# Substitutions in a minibinder against type 1 pilin

The starting design is a 66-residue helical minibinder modelled against the major type 1 subunit fimbrin (pilin) of Pseudomonadota.

Target: MKKLNIAFAATTLALILGQQAYAADGTITFNGEVTDVTCTVSAGTGADTTIKLPTVAVSAFGSLANTTAGATPFAISLTGCASTAGALAQPKSVAVYFEPGSNVNANGRLNNTVTTGGATNVDIALYQASANTTPLVLGKIPSAGYSTISSTAPATTMNFLAKYYSTDVAVTSGLVSSNVTYSIVYP

Starting design: QPPPAPGSDNWIEYYSALDDEGQQRAAALLDRLIARGELSGPGWNQTMNRAMREAYRQYMREKRRR

Here is the predicted structure of the unmutated complex.
């Protein structure tokens, strides 16, 4: 009786101590990849290019904010996509990441860098050509609009539009210039 | 820019082969197509290709007549 009571009490204490261990409040999952895939990148004549936007009249915006004009196509092409470790033995998703920088504003558009003699209340919005009414949010890692490369198709072309975008009802005339850096990401 | 191959179905090639005046007109056409919703949905690439090819051909015909 006394030895059994001591053994039973010790077992109960161990179970109580075990139950004090914890409960998790949640899970944070980290997913990623280290890749050896490389491609030759071209945006026209090379990895760097200049896209000439058309001249548009102030009236093209209709005295409205959030209105676009001057849709201008451009493309970013990948060629010769390969891996040193055979990563292209499987199809790979690719996308263009338009990087954050001094010209990328809080709305994910490009500011006009021309101060004296520049147009006001207008910036530049970028679009995937396939989603040509939904602006990209520049500076964000893309969540859609992926292209695919593979051993049988080690190349792709990703098509975009640039548009002037009114930020106020009173767009003023002037020059517009901007730039953005980009990189290729493998989502 | 070299002219596109005959019968090309790549709309960016037609646009890129235009001079500055031709590109200005093609951009105005793109604005109209987008505003009319003609580039919405799964047929957008074919519509774009037809539109840019015809814009290129028309502009080059007009330019030759000058």
């Amino acid at each position: 009786m006394k030895k059994l009571n001591i053994a039973f009490a010790a077992t109960t204490l161990a179970l109580i101590l075990g139950q004090q261990a914890y409960a998790a409040d949640g899970t944070i999952t980290f997913n990623g990849e280290v890749t050896d895939v490389t491609c030759t990148v071209s945006a026209g004549t090379g990895a760097d290019t200049t896209i000439k936007l058309p001249t548009v009249a102030v009236s093209a915006f209709g005295s409205l904010a959030n209105t676009t004009a001057g849709a201008t196509p451009f493309a970013i092409s990948l060629t010769g996509c390969a891996s040193t470790a055979g990563a292209l033995a499987q199809p790979k998703s690719v996308a263009v990441y338009f990087e954050p920088g001094s010209n990328v504003n809080a709305n994910g558009r490009l500011n006009n860098t021309v101060t004296t003699g520049g147009a006001t209340n207008v910036d530049i919005a970028l679009y995937q050509a396939s989603a040509n009414t939904t602006p990209l949010v520049l500076g964000k890692i893309p969540s859609a609009g992926y292209s695919t490369i593979s051993s049988t198709a080690p190349a792709t072309t990703m098509n975009f539009l640039a548009k002037y975008y009114s930020t106020d009802v009173a767009v003023t005339s002037g020059l517009v210039s901007s730039n953005v850096t980009y990189s290729i990401v493998y989502p | 820019q070299p002219p596109p191959a005959p019968g090309s179905d790549n709309w960016i090639e037609y646009y890129s082969a235009l001079d500055d005046e031709g590109q200005q007109r093609a951009a105005a056409l793109l604005d109209r197509l987008i505003a009319r919703g003609e580039l919405s949905g799964p047929g957008w690439n074919q519509t774009m290709n037809r539109a840019m090819r015809e814009a290129y051909r028309q502009y080059m015909r007009e330019k030759r007549r000058r």

Binder helix 1 lies on the strand around target P73. Helix 2 runs past the target loops carrying K52, G70 and N132, and helix 3 meets target A129 and S130. None of these binders has been made or tested; all structures and binding effects are predictions.

Each mutant is compared with the baseline, the best design so far. Substitutions are always in the binder, and target residues are marked as such.

## 1. W11A+Q24A

Q: W11 rests on target P73, A129 and N159, while Q24 touches target P54 and hydrogen-bonds to the target T55 backbone. Is W11A+Q24A predicted to bind worse?

A: No, far better, and it becomes the baseline. The alanines make little contact, but I12 gains target A75, A27 gains target G70, and Y15 hydrogen-bonds to the target K52 backbone. Removing bulk may let both helices settle closer.

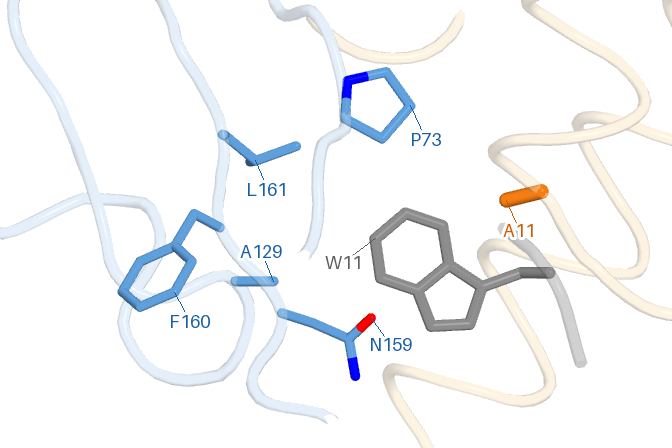
W11A near target P73, A129 and N159, with the old side chain gray, the new one orange and target residues blue. Dashes in these pictures mark polar contacts in a single prediction; the text goes by what most predictions agree on, which may be fewer bonds.

## 2. Q23Y+L39S

Q: Q23 grazes target K52 and P54, and the backbone of loop residue L39 hydrogen-bonds to target N132. Is predicted binding up, down or flat after Q23Y+L39S?

A: Far down, with no reliable pose. Tyrosine may crowd the target, or serine may loosen the binder's loop.

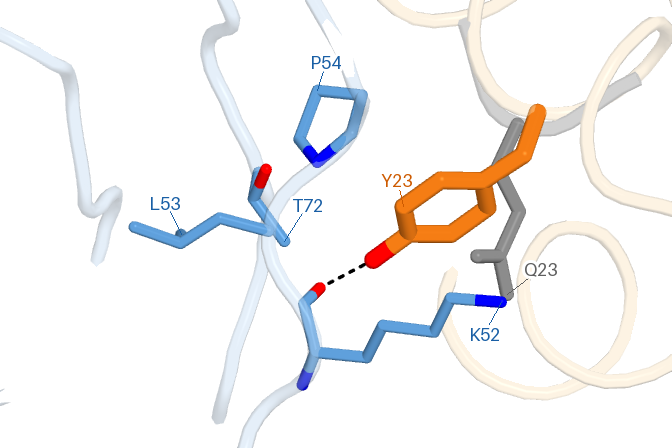
Q23Y near target K52 and P54.

## 3. A27S+L39F

Q: A27, in helix 2, sits against target P54 and G70, while L39 bonds to target N132. Is A27S+L39F a gain, a loss or neutral for modelled binding?

A: A loss. S27 adds hydrogen bonds to the backbone of target G70 and A71, but F39 only leans on target N132, and Y15 loses its bond to target K52. The new bonds apparently fail to repay those lost.

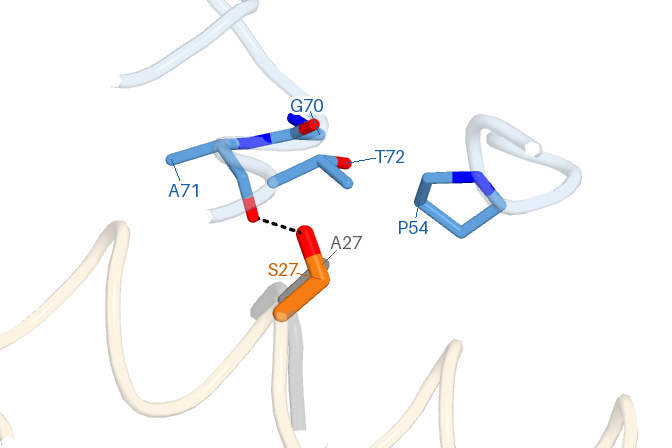
A27S near target P54, G70 and A71.

## 4. A24I+A27D

Q: A24 skims target P54 and T55, and A27 meets target P54 and G70. Is A24I+A27D expected to make the binder less sticky?

A: Yes, much less, and its placement is uncertain. Burying a charge near backbone carbonyls is probably costly, and isoleucine may add crowding.

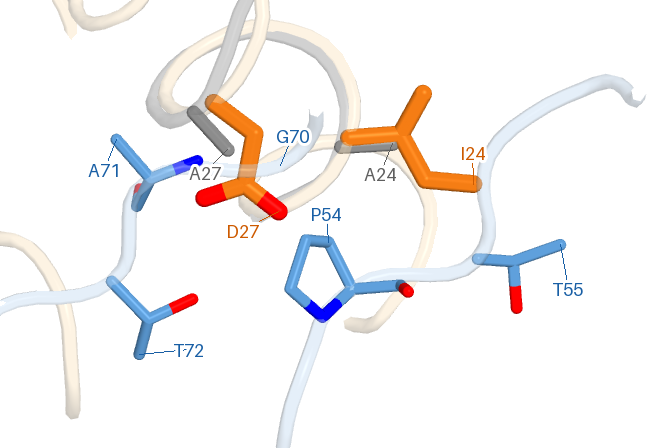
A24I+A27D overlaid on the baseline pose, near target P54, T55 and G70.

## 5. I12V+Y15L

Q: In helix 1, I12 covers target P73, F74 and A75, while Y15 touches target T72 and P73 and bonds to target K52. Is I12V+Y15L predicted to bind worse?

A: Yes, far worse. V12 loses target A75, and L15 keeps only target P73. Q23 picks up target K52 and P54, seemingly too little to offset the thinner coverage of the strand.

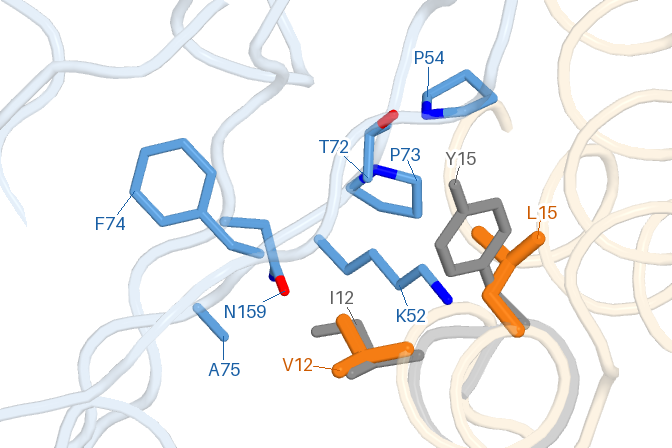
I12V+Y15L near target K52, P73 and A75.

## 6. L30K+I34H

Q: In helix 2, L30 lies on target A71 and P73, and I34 on target N132. Does computed binding go up, down or stay flat with L30K+I34H?

A: Sharply down, without a dependable pose. Lysine's charge may suit this nonpolar patch poorly, though histidine could contribute.

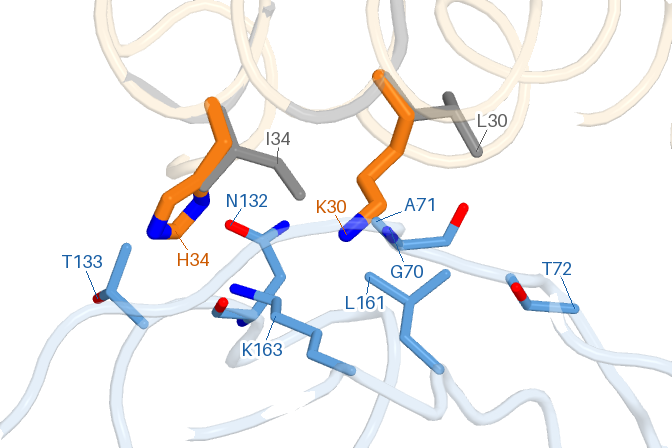
L30K+I34H overlaid on the baseline pose, near target A71 and N132.

## 7. Y15F+W44T

Q: Y15 bonds to the target K52 backbone, and W44, in helix 3, spans target A129, S130 and N159. Gain, loss or neutral: what is the binding prediction for Y15F+W44T?

A: A large loss. F15 keeps the ring contacts but has no hydroxyl for the bond, and T44 retains only target S130. Both losses plausibly matter, even though N45 now reaches target N159 and M48 reaches target P73.

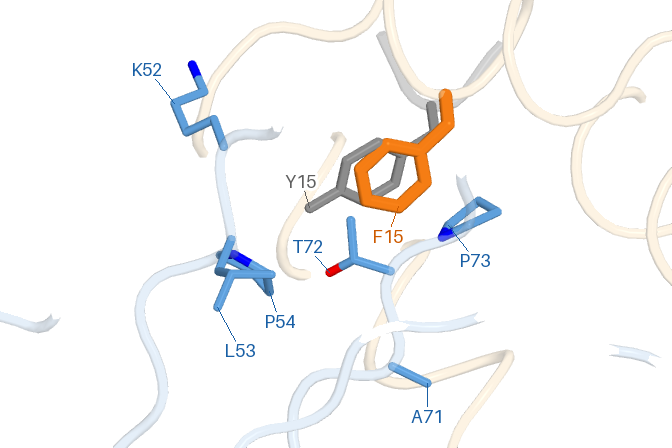
Y15F near target K52, T72 and P73.

## 8. I34H+W44Q

Q: I34 touches target N132, and W44 covers target A129, S130 and N159. With I34H+W44Q, is the modelled binder less sticky?

A: Yes, less sticky. The pose shifts: H34 hydrogen-bonds to target N132 and K163, and D31 forms a salt bridge with that lysine. Q44 has no lasting contact, and the Y15 and L39 hydrogen bonds disappear, which probably outweighs the additions.

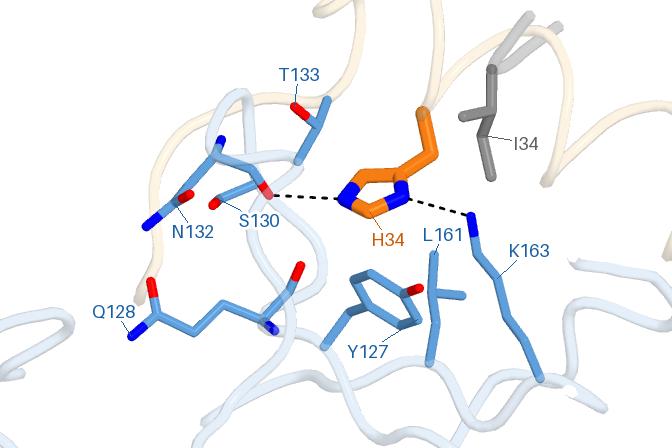
I34H near target Y127, N132 and K163.

## 9. I12Y+A27S

Q: I12 contacts target P73, F74 and A75, and A27 contacts target P54 and G70. Is I12Y+A27S expected to bind worse?

A: No, about equally, so the baseline stays. Y12 trades target A75 for target I51 and a bond to the target T50 backbone, while S27 again bonds to target G70 and A71. The cost of stripping water from the hydroxyls may cancel these gains.

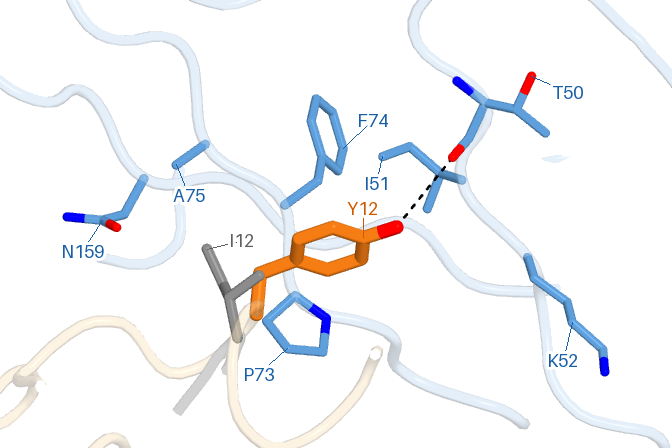
I12Y near target T50, I51 and F74.

## 10. A27L+L30M

Q: A27 fits against target P54 and G70, and L30 against target A71 and P73. Up, down or flat: predicted binding after A27L+L30M?

A: Far down, and no trustworthy pose emerges. Leucine may be too large for position 27, although methionine's effect cannot be separated.

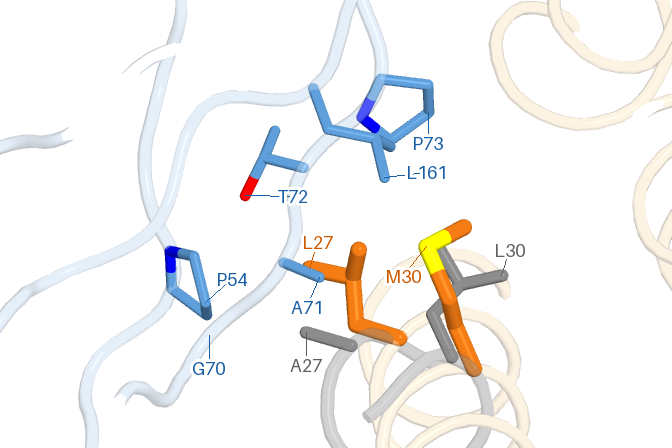
A27L+L30M near target P54, G70 and P73.

## 11. A27V+W44I

Q: A27 faces target P54 and G70, while W44 lies across target A129, S130 and N159. Is A27V+W44I a computed gain, a loss or neutral?

A: A large loss, with the binding arrangement unresolved. Even valine may crowd position 27, and isoleucine lacks tryptophan's broad face.

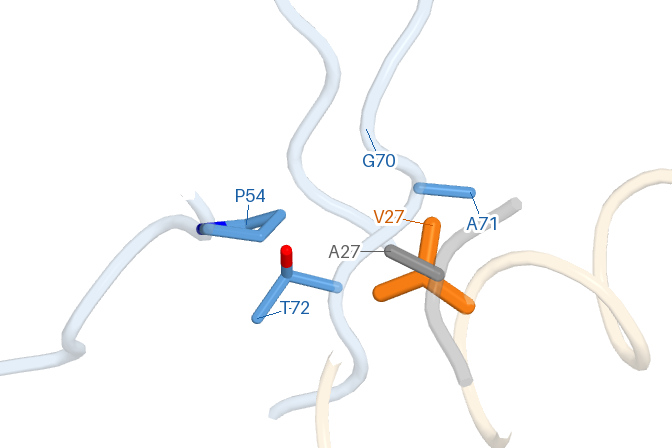
A27V near target P54 and G70.

## 12. A27L+D31E

Q: A27 touches target P54 and G70. A turn away, D31 touches target A69 and hydrogen-bonds to the backbone of target G70 and A71. Is A27L+D31E predicted to be less sticky?

A: Yes, much less, with no convincing pose. Leucine again suggests crowding, and the longer glutamate may overshoot the backbone amides.

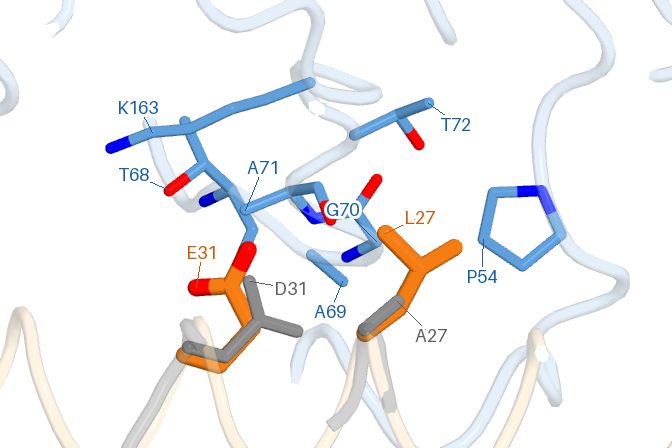
A27L+D31E overlaid on the baseline pose, near target P54, G70 and A71.

## 13. I12P+N45E

Q: I12 lies on target P73, F74 and A75, while N45, in helix 3, has no consistent partner. Is I12P+N45E predicted to bind worse?

A: No, better, and both substitutions join the baseline. P12 keeps target P73 and F74, A11 reaches target P73, and E45 hydrogen-bonds to target N159. Proline may steady the start of helix 1 while glutamate supplies reach, but neither can be credited alone.

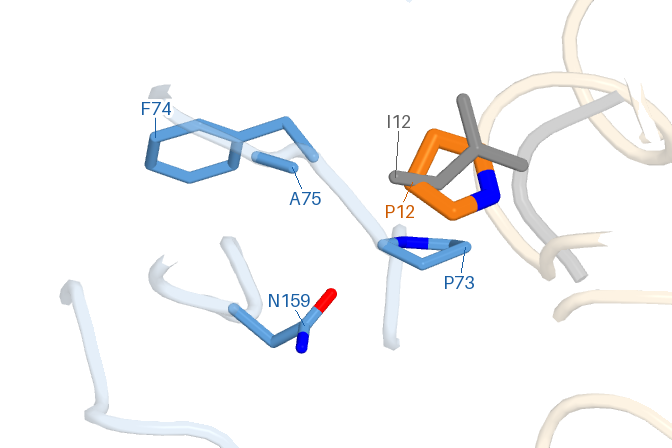
I12P near target P73 and F74.

## 14. E45D+M48V

Q: E45 bonds to target N159, and M48 brushes target A129 and L161. Is modelled binding up, down or flat after E45D+M48V?

A: Far down. Neither replacement keeps a stable contact, probably because both are too short.

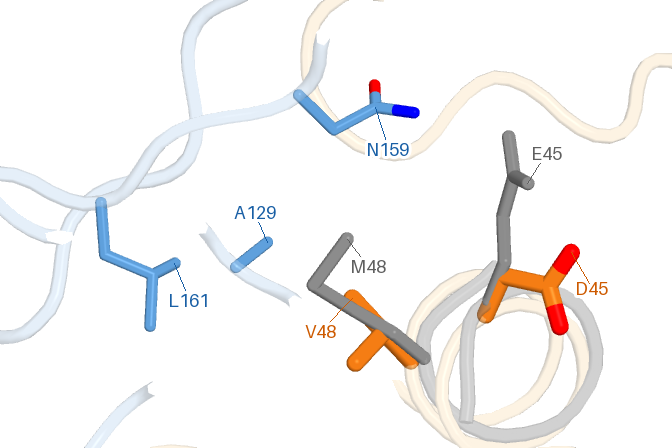
E45D+M48V near target A129, N159 and L161.

## 15. A11D+D20L

Q: A11 touches target P73, and D20, in helix 2, forms a salt bridge with target K52. Does A11D+D20L count as a predicted gain, a loss or neutral?

A: A large loss, leaving the pose in doubt. Leucine cannot form the salt bridge, and aspartate may be unwelcome beside the nonpolar proline.

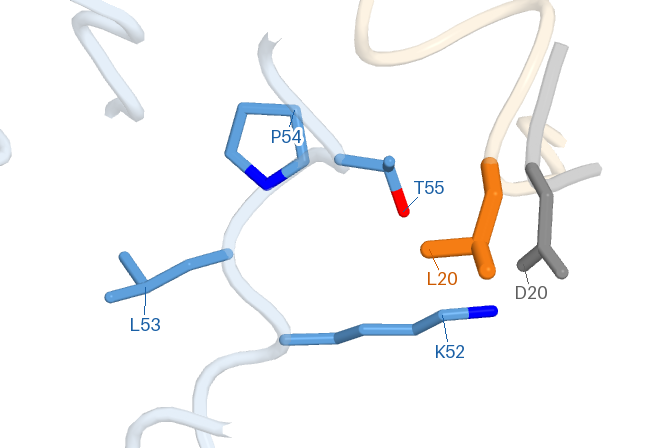
D20L overlaid on the baseline pose, near target K52.

## 16. L30P+D31L

Q: L30 covers target A71 and P73, and D31 bonds to target G70 and A71. Is the binder expected to become less sticky with L30P+D31L?

A: Yes, far less, and it cannot be placed reliably. Proline probably disrupts the middle of helix 2, and leucine's side chain cannot accept hydrogen bonds.

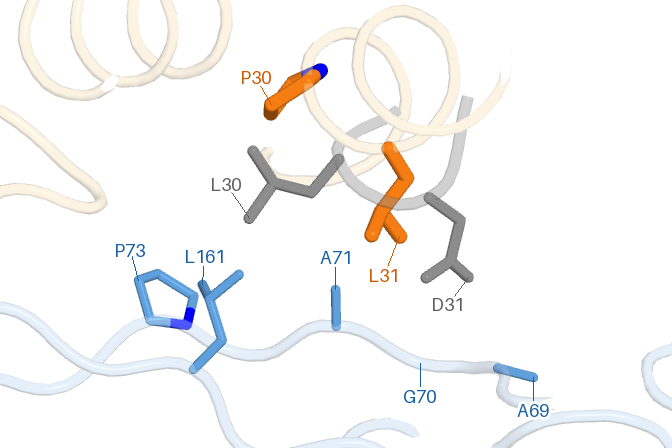
L30P+D31L overlaid on the baseline pose, near target G70, A71 and P73.

## 17. Y15Q+I34R

Q: Y15 rests on target T72 and P73 and bonds to target K52, while I34 meets target N132. Up, down or flat: computed binding after Y15Q+I34R?

A: Steeply down, with no clear pose. Glutamine gives up the aromatic ring, and arginine may repel nearby target K163.

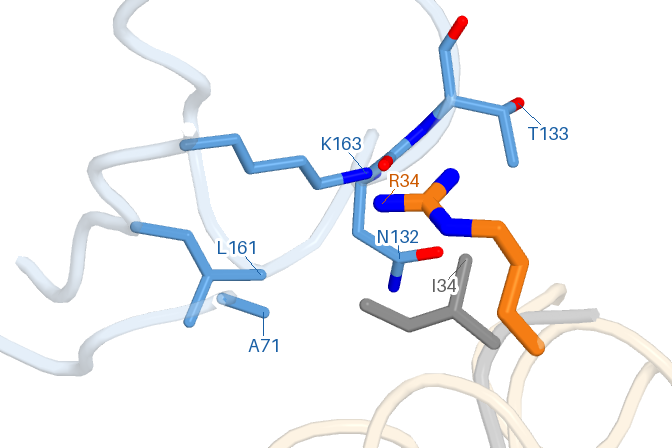
I34R overlaid on the baseline pose, near target N132 and K163.

## What this target wants from a binder

The best design is mutant 13, carrying W11A+I12P+Q24A+N45E. It is predicted to bind far better than the start, with a confidently modelled interface.

Final design: QPPPAPGSDNAPEYYSALDDEGQARAAALLDRLIARGELSGPGWEQTMNRAMREAYRQYMREKRRR

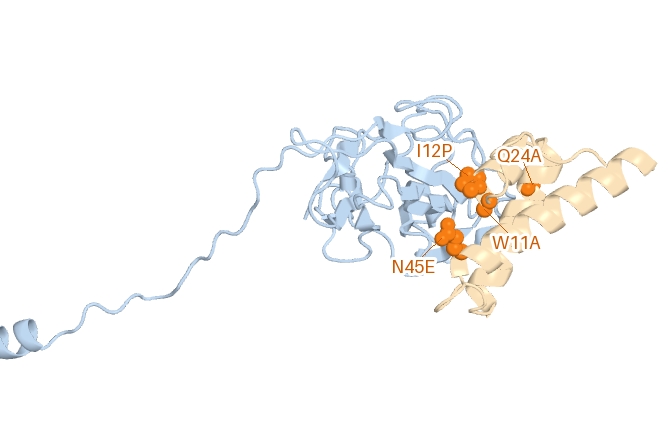
The final complex, with the target pale blue, the binder pale orange and side chains that differ from the start as orange spheres.

The predictions favor nonpolar cover over target P73, supplied by binder A11, P12, Y15 and L30. They also favor small side chains at positions 11 and 24, tried only together, and at 27, where alanine fits and serine can be tolerated.

Around this core, they favor polar groups with the right reach: the Y15 hydroxyl and D20 charge for target K52, D31 for the backbone of target G70 and A71, and E45 for target N159. I34 and the L39 backbone hold target N132, while the broad W44 ring covers target A129, S130 and N159.

Because the substitutions come in pairs, each positional preference is an inference. The predictions argue against bulk or charge at 27, lysine or proline at 30, smaller side chains at 15, 44 or 45, and leucine in place of the acids at 20 and 31. Extra hydrogen bonds appear to offer little when existing ones are lost in exchange.